# Side-chain changes in a nanobody designed against 8-oxo-dGTP diphosphatase

The target is a bacterial 8-oxo-dGTP diphosphatase.

Target sequence: MKHYEVVAAVFTDEQDRIYCARRKNDGELASKWEFPGGKIEAGETSEEALIREIKEELSADIEVLDYITTVNHQYTSFKLTMHAYYTKIKKGNLVLSEHTGEKWLKRKDLMTLDWAPADIPIVEILMKNMG

Starting nanobody, numbered sequentially along the chain: QLQLVETGGGLVKPGGSLRLSCVVSGFSLRYYPMAWVRQAPGKELEWVSTIARIVDDTLYEDSVRGRFTISTDNAKNTLYLQMSSLKPEDTAVYYCAREYPYYSDEPYTFDPWGQGTQVTVSS

Predicted starting complex, target first:
Amino acid sequence: MKHYEVVAAVFTDEQDRIYCARRKNDGELASKWEFPGGKIEAGETSEEALIREIKEELSADIEVLDYITTVNHQYTSFKLTMHAYYTKIKKGNLVLSEHTGEKWLKRKDLMTLDWAPADIPIVEILMKNMG
Amino acid sequence: QLQLVETGGGLVKPGGSLRLSCVVSGFSLRYYPMAWVRQAPGKELEWVSTIARIVDDTLYEDSVRGRFTISTDNAKNTLYLQMSSLKPEDTAVYYCAREYPYYSDEPYTFDPWGQGTQVTVSS
Repeated sequence: MKHYEVVAAVFTDEQDRIYCARRKNDGELASKWEFPGGKIEAGETSEEALIREIKEELSADIEVLDYITTVNHQYTSFKLTMHAYYTKIKKGNLVLSEHTGEKWLKRKDLMTLDWAPADIPIVEILMKNMG
Repeated sequence: QLQLVETGGGLVKPGGSLRLSCVVSGFSLRYYPMAWVRQAPGKELEWVSTIARIVDDTLYEDSVRGRFTISTDNAKNTLYLQMSSLKPEDTAVYYCAREYPYYSDEPYTFDPWGQGTQVTVSS
């Protein structure tokens, strides 16, 4: 059974708001919110994958900060493991090349968005870790 | 209400081709792994192929790899299976289904399922 590992970037601002994005190529009317990120490729660490994916998707250089959580999803044909990390923009602006919208929300308001199913466990942990 | 409707089955000679379609209503297929499964007469269900946009990958059962291609058209919310070099052993009812995650050692978790479309490969 094939096992995929993916990484998710959680950006926070000075007010502890969370960056939320919607993907562009989803038929727009059914677009769901997600954390930026993607697949860890052969030979990459989680940090390397995050840096690469964010540069590709959002044209930004980032610093990978603290580990948040790991979520395991088991499907009939494959397994998916998602590792979430706090991240910080070092250089550049977030450019929505793959997304149609963005919001910065307080943790308590995260569930007002319609999240991609795979990201919901990360959202739940972020809401529990209000600080 | 969730609904999957398969079309495109039929009778084809060995070596021929067919394209199956599955129109999805009630959810966006982009956010779920979508699968084709089949059941030959007198046999158990057999997983054929899955497309998982979350990992940007496609997966195939060994006997169809290189002959079948799974794809989607997200704008039409439609799943496809392009079948080529068909063999008599590909004869089955083909179903499209959404893969749903499960936790533990439970068997296949597909919800919902289509009603199926018959593919018959015969001289």

All structures and binding effects described here, however plausible, are computed predictions and have not been measured.

## Variant 1: L59Y

With L59Y, the nanobody is predicted to be a poorer binder than the parent sequence, here the starting design. L59, in CDR2, rests against target K2, S77 and F78. The variant cannot be placed reliably on the target, so its contacts are unknown, but a larger, more polar ring may fit badly where leucine sits. The change is dropped.

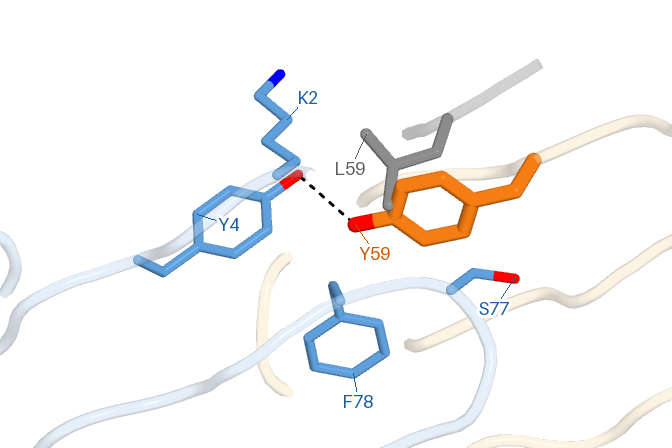
L59Y near target K2, Y4, S77 and F78, with the old side chain in gray, the new one in orange and target residues in blue. These views use one predicted model apiece and draw its polar contacts as dashes; the text follows the consensus of the predictions, so the two can differ.

## Variant 2: P33F

For P33F, predicted binding is sharply down. P33, in CDR1, lies against the rings of target Y75 and F78. No dependable complex emerges with phenylalanine. Proline is compact and restrains the backbone, and either property could matter beside this aromatic pair. P33 stays.

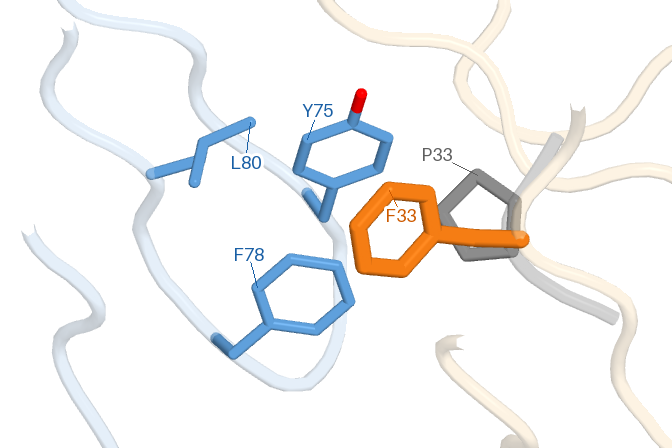
P33F beside target Y75, F78 and L80.

## Variant 3: Y31L

The Y31L variant is expected to lose affinity. In the parent sequence, Y31 of CDR1 hydrogen-bonds to the backbone of target K32 and packs against target K32, A116 and P117. The variant's position is uncertain, but leucine has neither a hydroxyl nor a broad ring and probably cannot fill both roles. Tyrosine is retained.

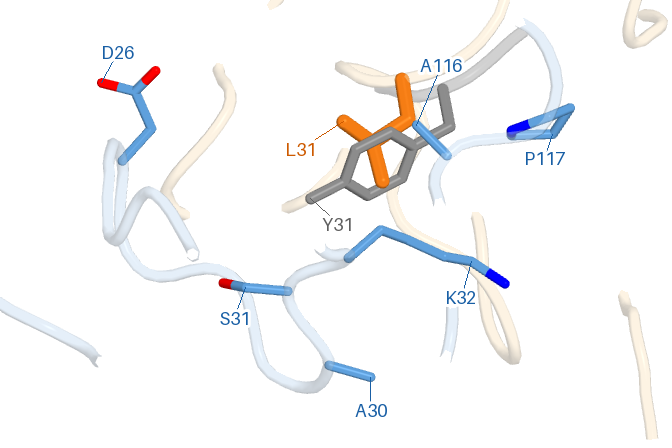
Y31L among target residues including K32, A116 and P117.

## Variant 4: P101S and Y102M

If the binder carries P101S and Y102M, it is predicted to bind about as strongly as before. Both positions are in CDR3. Serine keeps proline's contact with target Y75 and adds a hydrogen bond to target H73. Methionine preserves the backbone-to-backbone hydrogen bond with target Q74 but gives up tyrosine's packing against target Q74 and Y75. Binder Y108 also loses touch with target T76. Gains and losses may cancel, and neither change is kept.

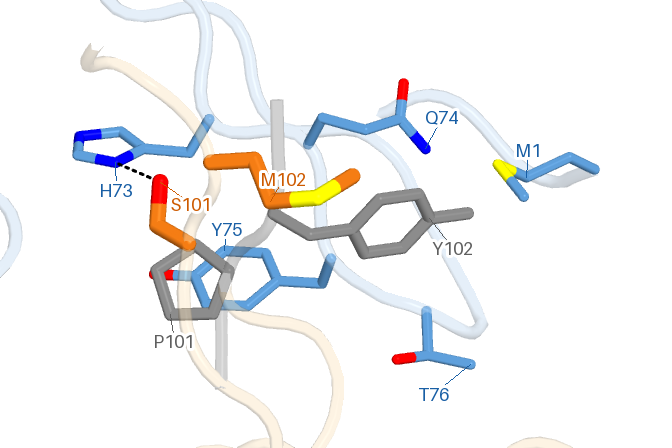
P101S and Y102M alongside target H73, Q74, Y75 and T76.

## Variant 5: D57Y and Y102Q

Put simply, D57Y and Y102Q together make the modelled binding much weaker. D57, in CDR2, forms a salt bridge with target K2 and both hydrogen-bonds to and packs against target Y4. Binder Y102 lies along target Q74 and Y75. The variant gives no trustworthy structure. Removing the negative charge beside a lysine is a plausible cost, though this pairing cannot separate the two changes. Both are discarded.

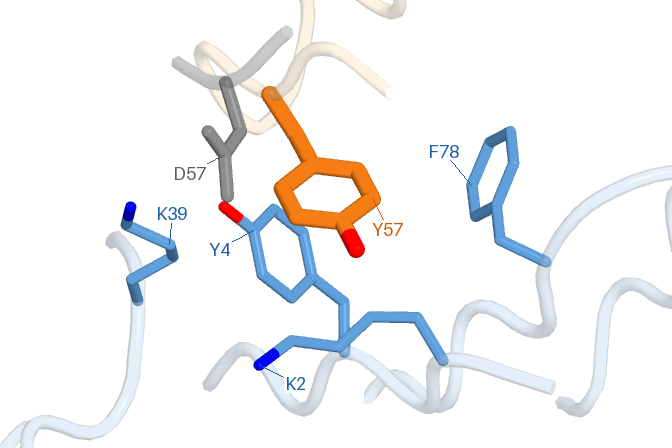
D57Y with target K2, Y4, K39 and F78.

## Variant 6: Y31H

Y31H gives what is predicted to be a poorer binder than the parent sequence. Histidine keeps the hydrogen bond to the backbone of target K32 and touches target S31 and K32, but no longer packs against target A116 and P117. A backbone hydrogen bond also appears between binder A75 and target D26. The result suggests that hydrogen bonding cannot replace the reach of the larger ring. Y31 stays.

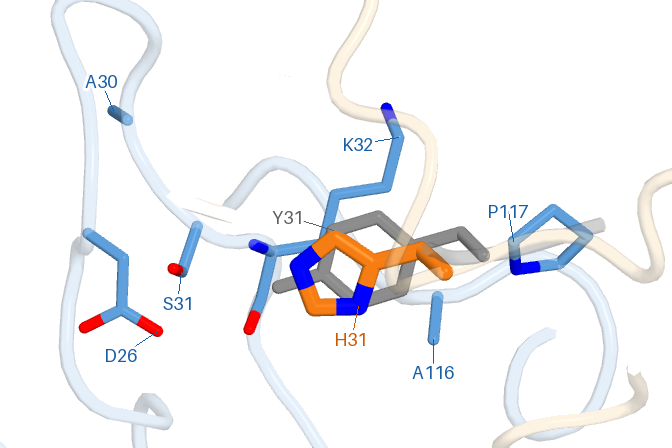
Y31H with target D26, S31, K32, A116 and P117.

## Variant 7: L29I and L59Y

For L29I combined with L59Y, computed binding is down. Binder L29, in CDR1, has no lasting contact with the target, whereas L59 meets target K2, S77 and F78. The new arrangement is too uncertain to interpret. Because L59Y is unfavorable alone, it could account for the loss, leaving the effect of L29I unresolved. Neither change is carried forward.

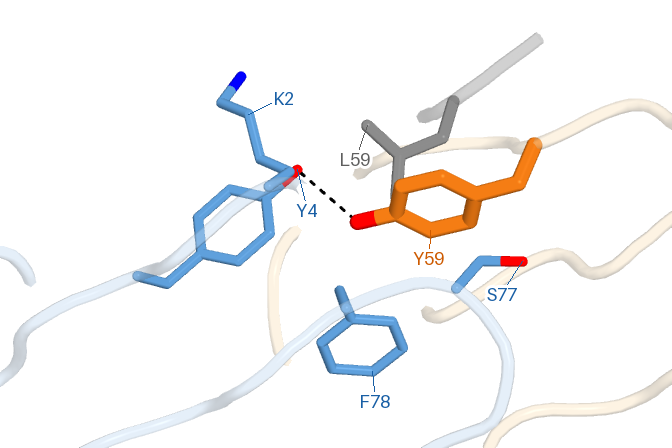
L59Y next to target K2, Y4, S77 and F78.

## Variant 8: Y31H and T109N

The variant with Y31H and T109N loses predicted affinity. T109, in CDR3, hydrogen-bonds to target T76 through its backbone, which asparagine could in principle also do, but there is no reliable complex in which to check. Y31H alone sacrifices packing against target A116 and P117, and may be responsible here too. The parent sequence stands.

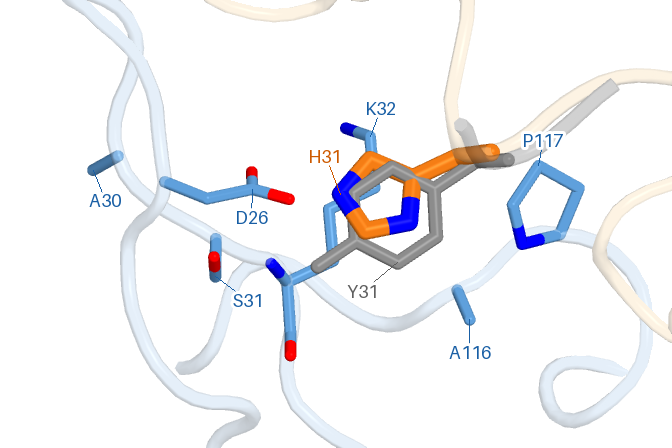
Y31H close to target S31, K32, A116 and P117.

## Variant 9: P101M

If P101M is introduced, the binder is expected to hold the target about as strongly as before. Methionine maintains the contact with target Y75 and extends to target H73, while neighboring binder Y102 loses its packing against that same tyrosine. Unlike P33, this proline appears replaceable. With no clear advantage, the change is not adopted.

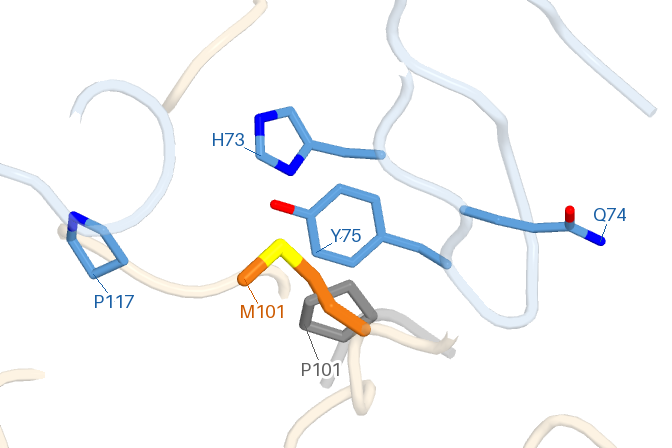
P101M with target H73, Q74, Y75 and P117.

## Variant 10: E99D

In short, E99D leaves predicted binding much as it was. E99, in CDR3, packs against target Y75 and T76 and hydrogen-bonds to the backbone of target T76 and S77, as well as to the S77 side chain. The shorter aspartate keeps the packing but directs its hydrogen bonds to T76 alone.

Elsewhere, binder N74 gains contact with target D26 and binder Y103 with target H73, while binder Y102 loses target Y75. Either carboxylate seems to suit this polar loop. E99 is retained.

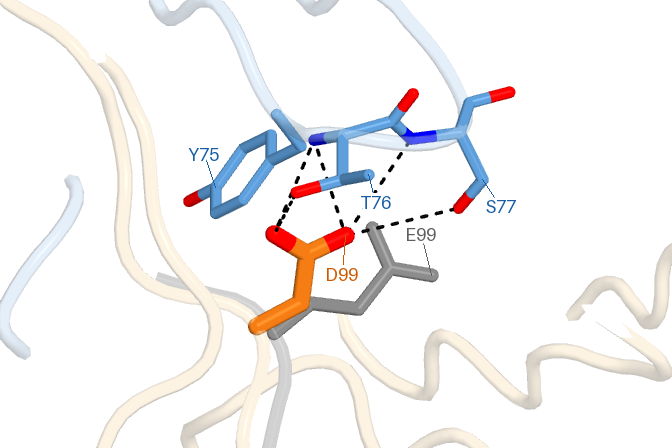
E99D against target Y75, T76 and S77.

## Variant 11: R53Q and Y102S

With R53Q and Y102S, the nanobody is predicted to be a better binder than the parent sequence. Neither arginine nor glutamine at CDR2 position 53 makes a persistent target contact. S102 keeps the backbone hydrogen bond and packing with target Q74, but does not reach target Y75. Meanwhile, binder Y103 gains packing against target H73, and binder Y108 against target Q74 and Y75.

A smaller residue at 102 may let CDR3 settle differently, and removing a positive charge at 53 may help near a lysine-rich target surface. Neither change is tested alone, so neither can take the credit. Both enter the parent sequence.

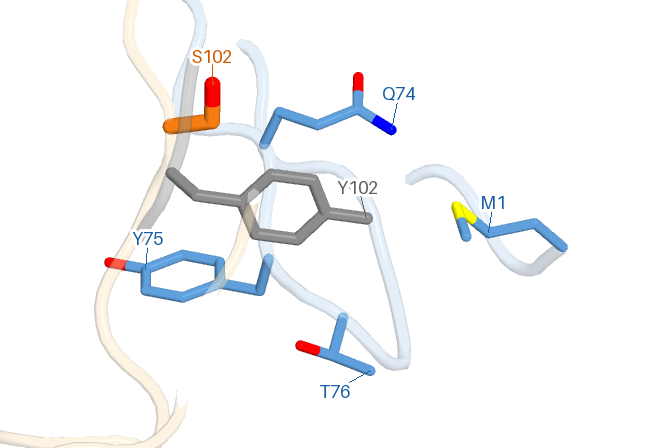
Y102S near target M1, Q74, Y75 and T76.

## Variant 12: Y103S

For Y103S, predicted binding is up relative to the new parent sequence. There, Y103 of CDR3 hydrogen-bonds to and leans on target H73. Serine makes no sustained target contact, while framework residue N74 of the binder comes to rest against target D26. These contacts do not readily explain the improvement. Y103S is carried forward with R53Q and Y102S.

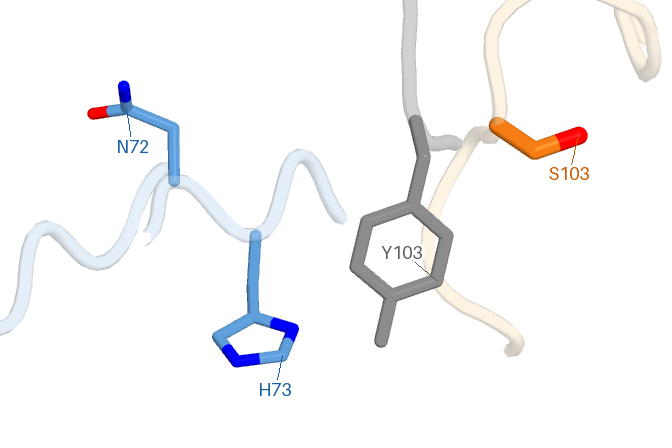
Y103S beside target N72 and H73.

## Variant 13: Y31V

The Y31V variant suffers a large loss of computed affinity. Valine still touches target K32 and A116, but loses both the hydrogen bond to the K32 backbone and the packing against target P117. Binder I54 also parts from target L80. Binder R30 gains a hydrogen bond to the backbone of target K24 and escapes the like charge of target R23, evidently without compensating. As with leucine and histidine, the likely problem is that valine lacks tyrosine's combination of reach and polarity. The change is rejected.

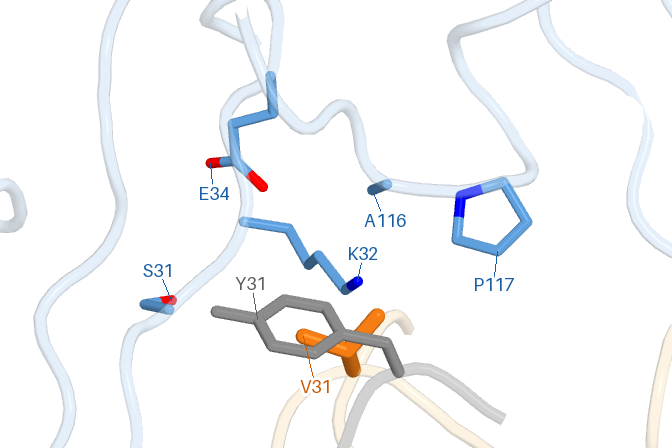
Y31V with target S31, K32, E34, A116 and P117.

## Variant 14: D57V

If the binder carries D57V, it is predicted to bind less strongly. Valine still packs against target Y4, but can form neither the hydrogen bond to it nor the salt bridge with target K2. This single change points to the carboxylate as the valuable feature, consistent with the result for the pair containing D57Y. D57 stays.

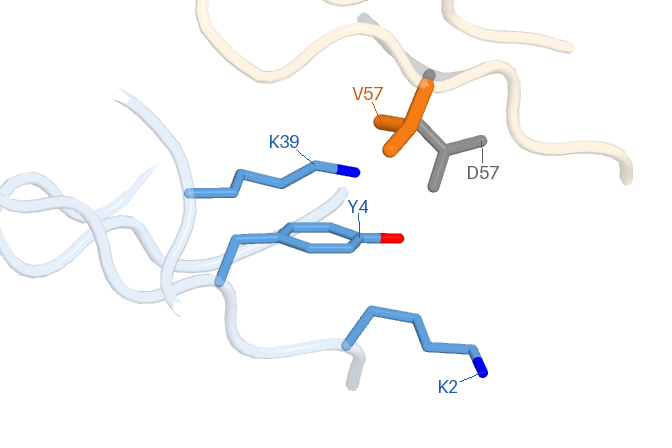
D57V near target K2, Y4 and K39.

## Variant 15: P33N

Put simply, P33N is expected to make the binder stick far less tightly. The variant has no well-defined placement, so it is unclear what becomes of the contacts with target Y75 and F78. A small polar residue fares poorly just as a large aromatic one does, which suggests that proline's particular shape or rigidity matters. P33 is kept.

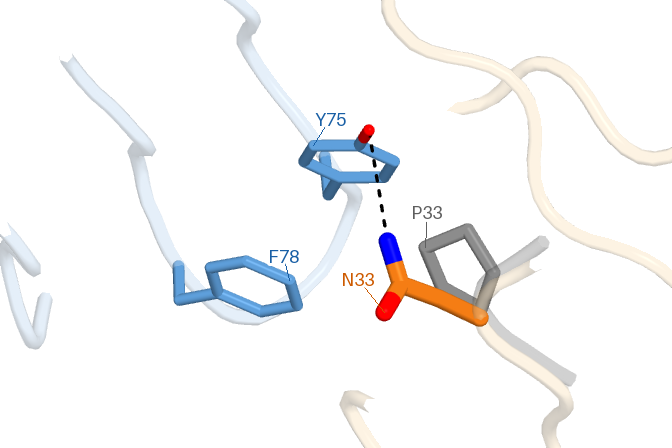
P33N facing target Y75 and F78.

## Variant 16: Y108G

Y108G yields a better predicted binder than the parent sequence. Although Y108 of CDR3 touches the target in earlier designs, it has no stable contact in the current parent sequence. Glycine only grazes target Q74, Y75 and T76, so direct contacts explain little. Removing a bulky ring or freeing the backbone may help the loop fit. The change is kept.

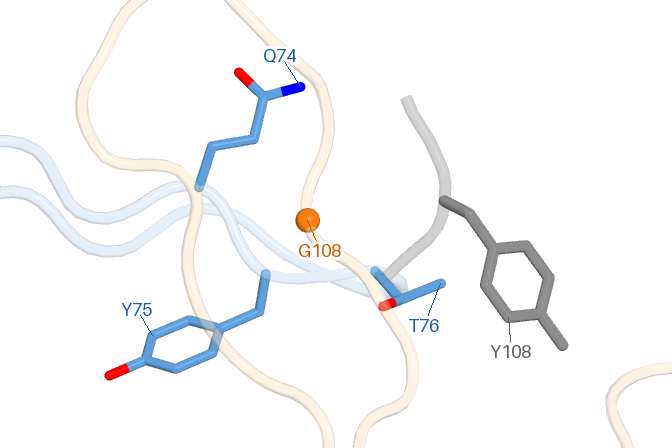
Y108G near target Q74, Y75 and T76, with the old binder superimposed on the new pose.

## The final design and what the target wants

The best design combines R53Q, Y102S, Y103S and Y108G. Its predicted binding is far better than that of the starting nanobody, and its interface is modelled with confidence.

Final sequence: QLQLVETGGGLVKPGGSLRLSCVVSGFSLRYYPMAWVRQAPGKELEWVSTIAQIVDDTLYEDSVRGRFTISTDNAKNTLYLQMSSLKPEDTAVYYCAREYPSSSDEPGTFDPWGQGTQVTVSS

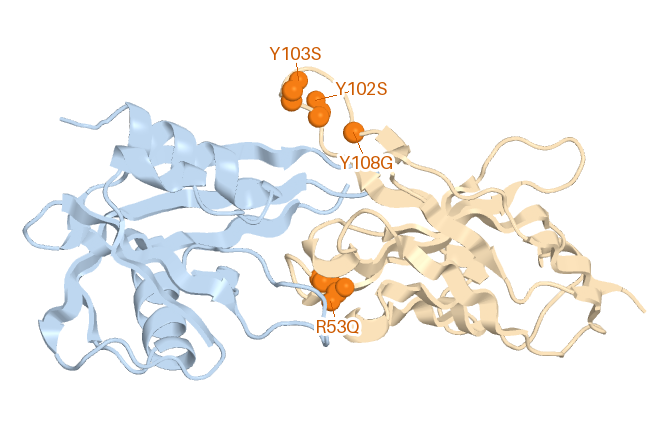
The whole final complex, with the target in pale blue, the binder in pale orange and side chains that differ from the start as orange spheres.

The predictions favor a binder built around the target stretch from Q74 to F78. Binder P33, A52, I54, L59 and P101 supply nonpolar surfaces for the aromatic pair Y75 and F78 in that stretch. Proline is preferred at 33 and leucine over tyrosine at 59, while 101 is more tolerant. Hydrogen bonds come from an acidic residue at binder position 99, from T50, and from the backbone at 102 and 109.

Two flanking sites have clear preferences. Binder position 31 favors tyrosine, which both bonds to the backbone of target K32 and reaches target A116 and P117. Position 57 favors aspartate, which pairs with target K2 and Y4.

The predictions argue against shortening Y31, replacing P33, removing the charge of D57 or putting tyrosine at 59. In CDR3, they favor small residues over tyrosine at 103 and 108, and serine at 102 when accompanied by glutamine at CDR2 position 53.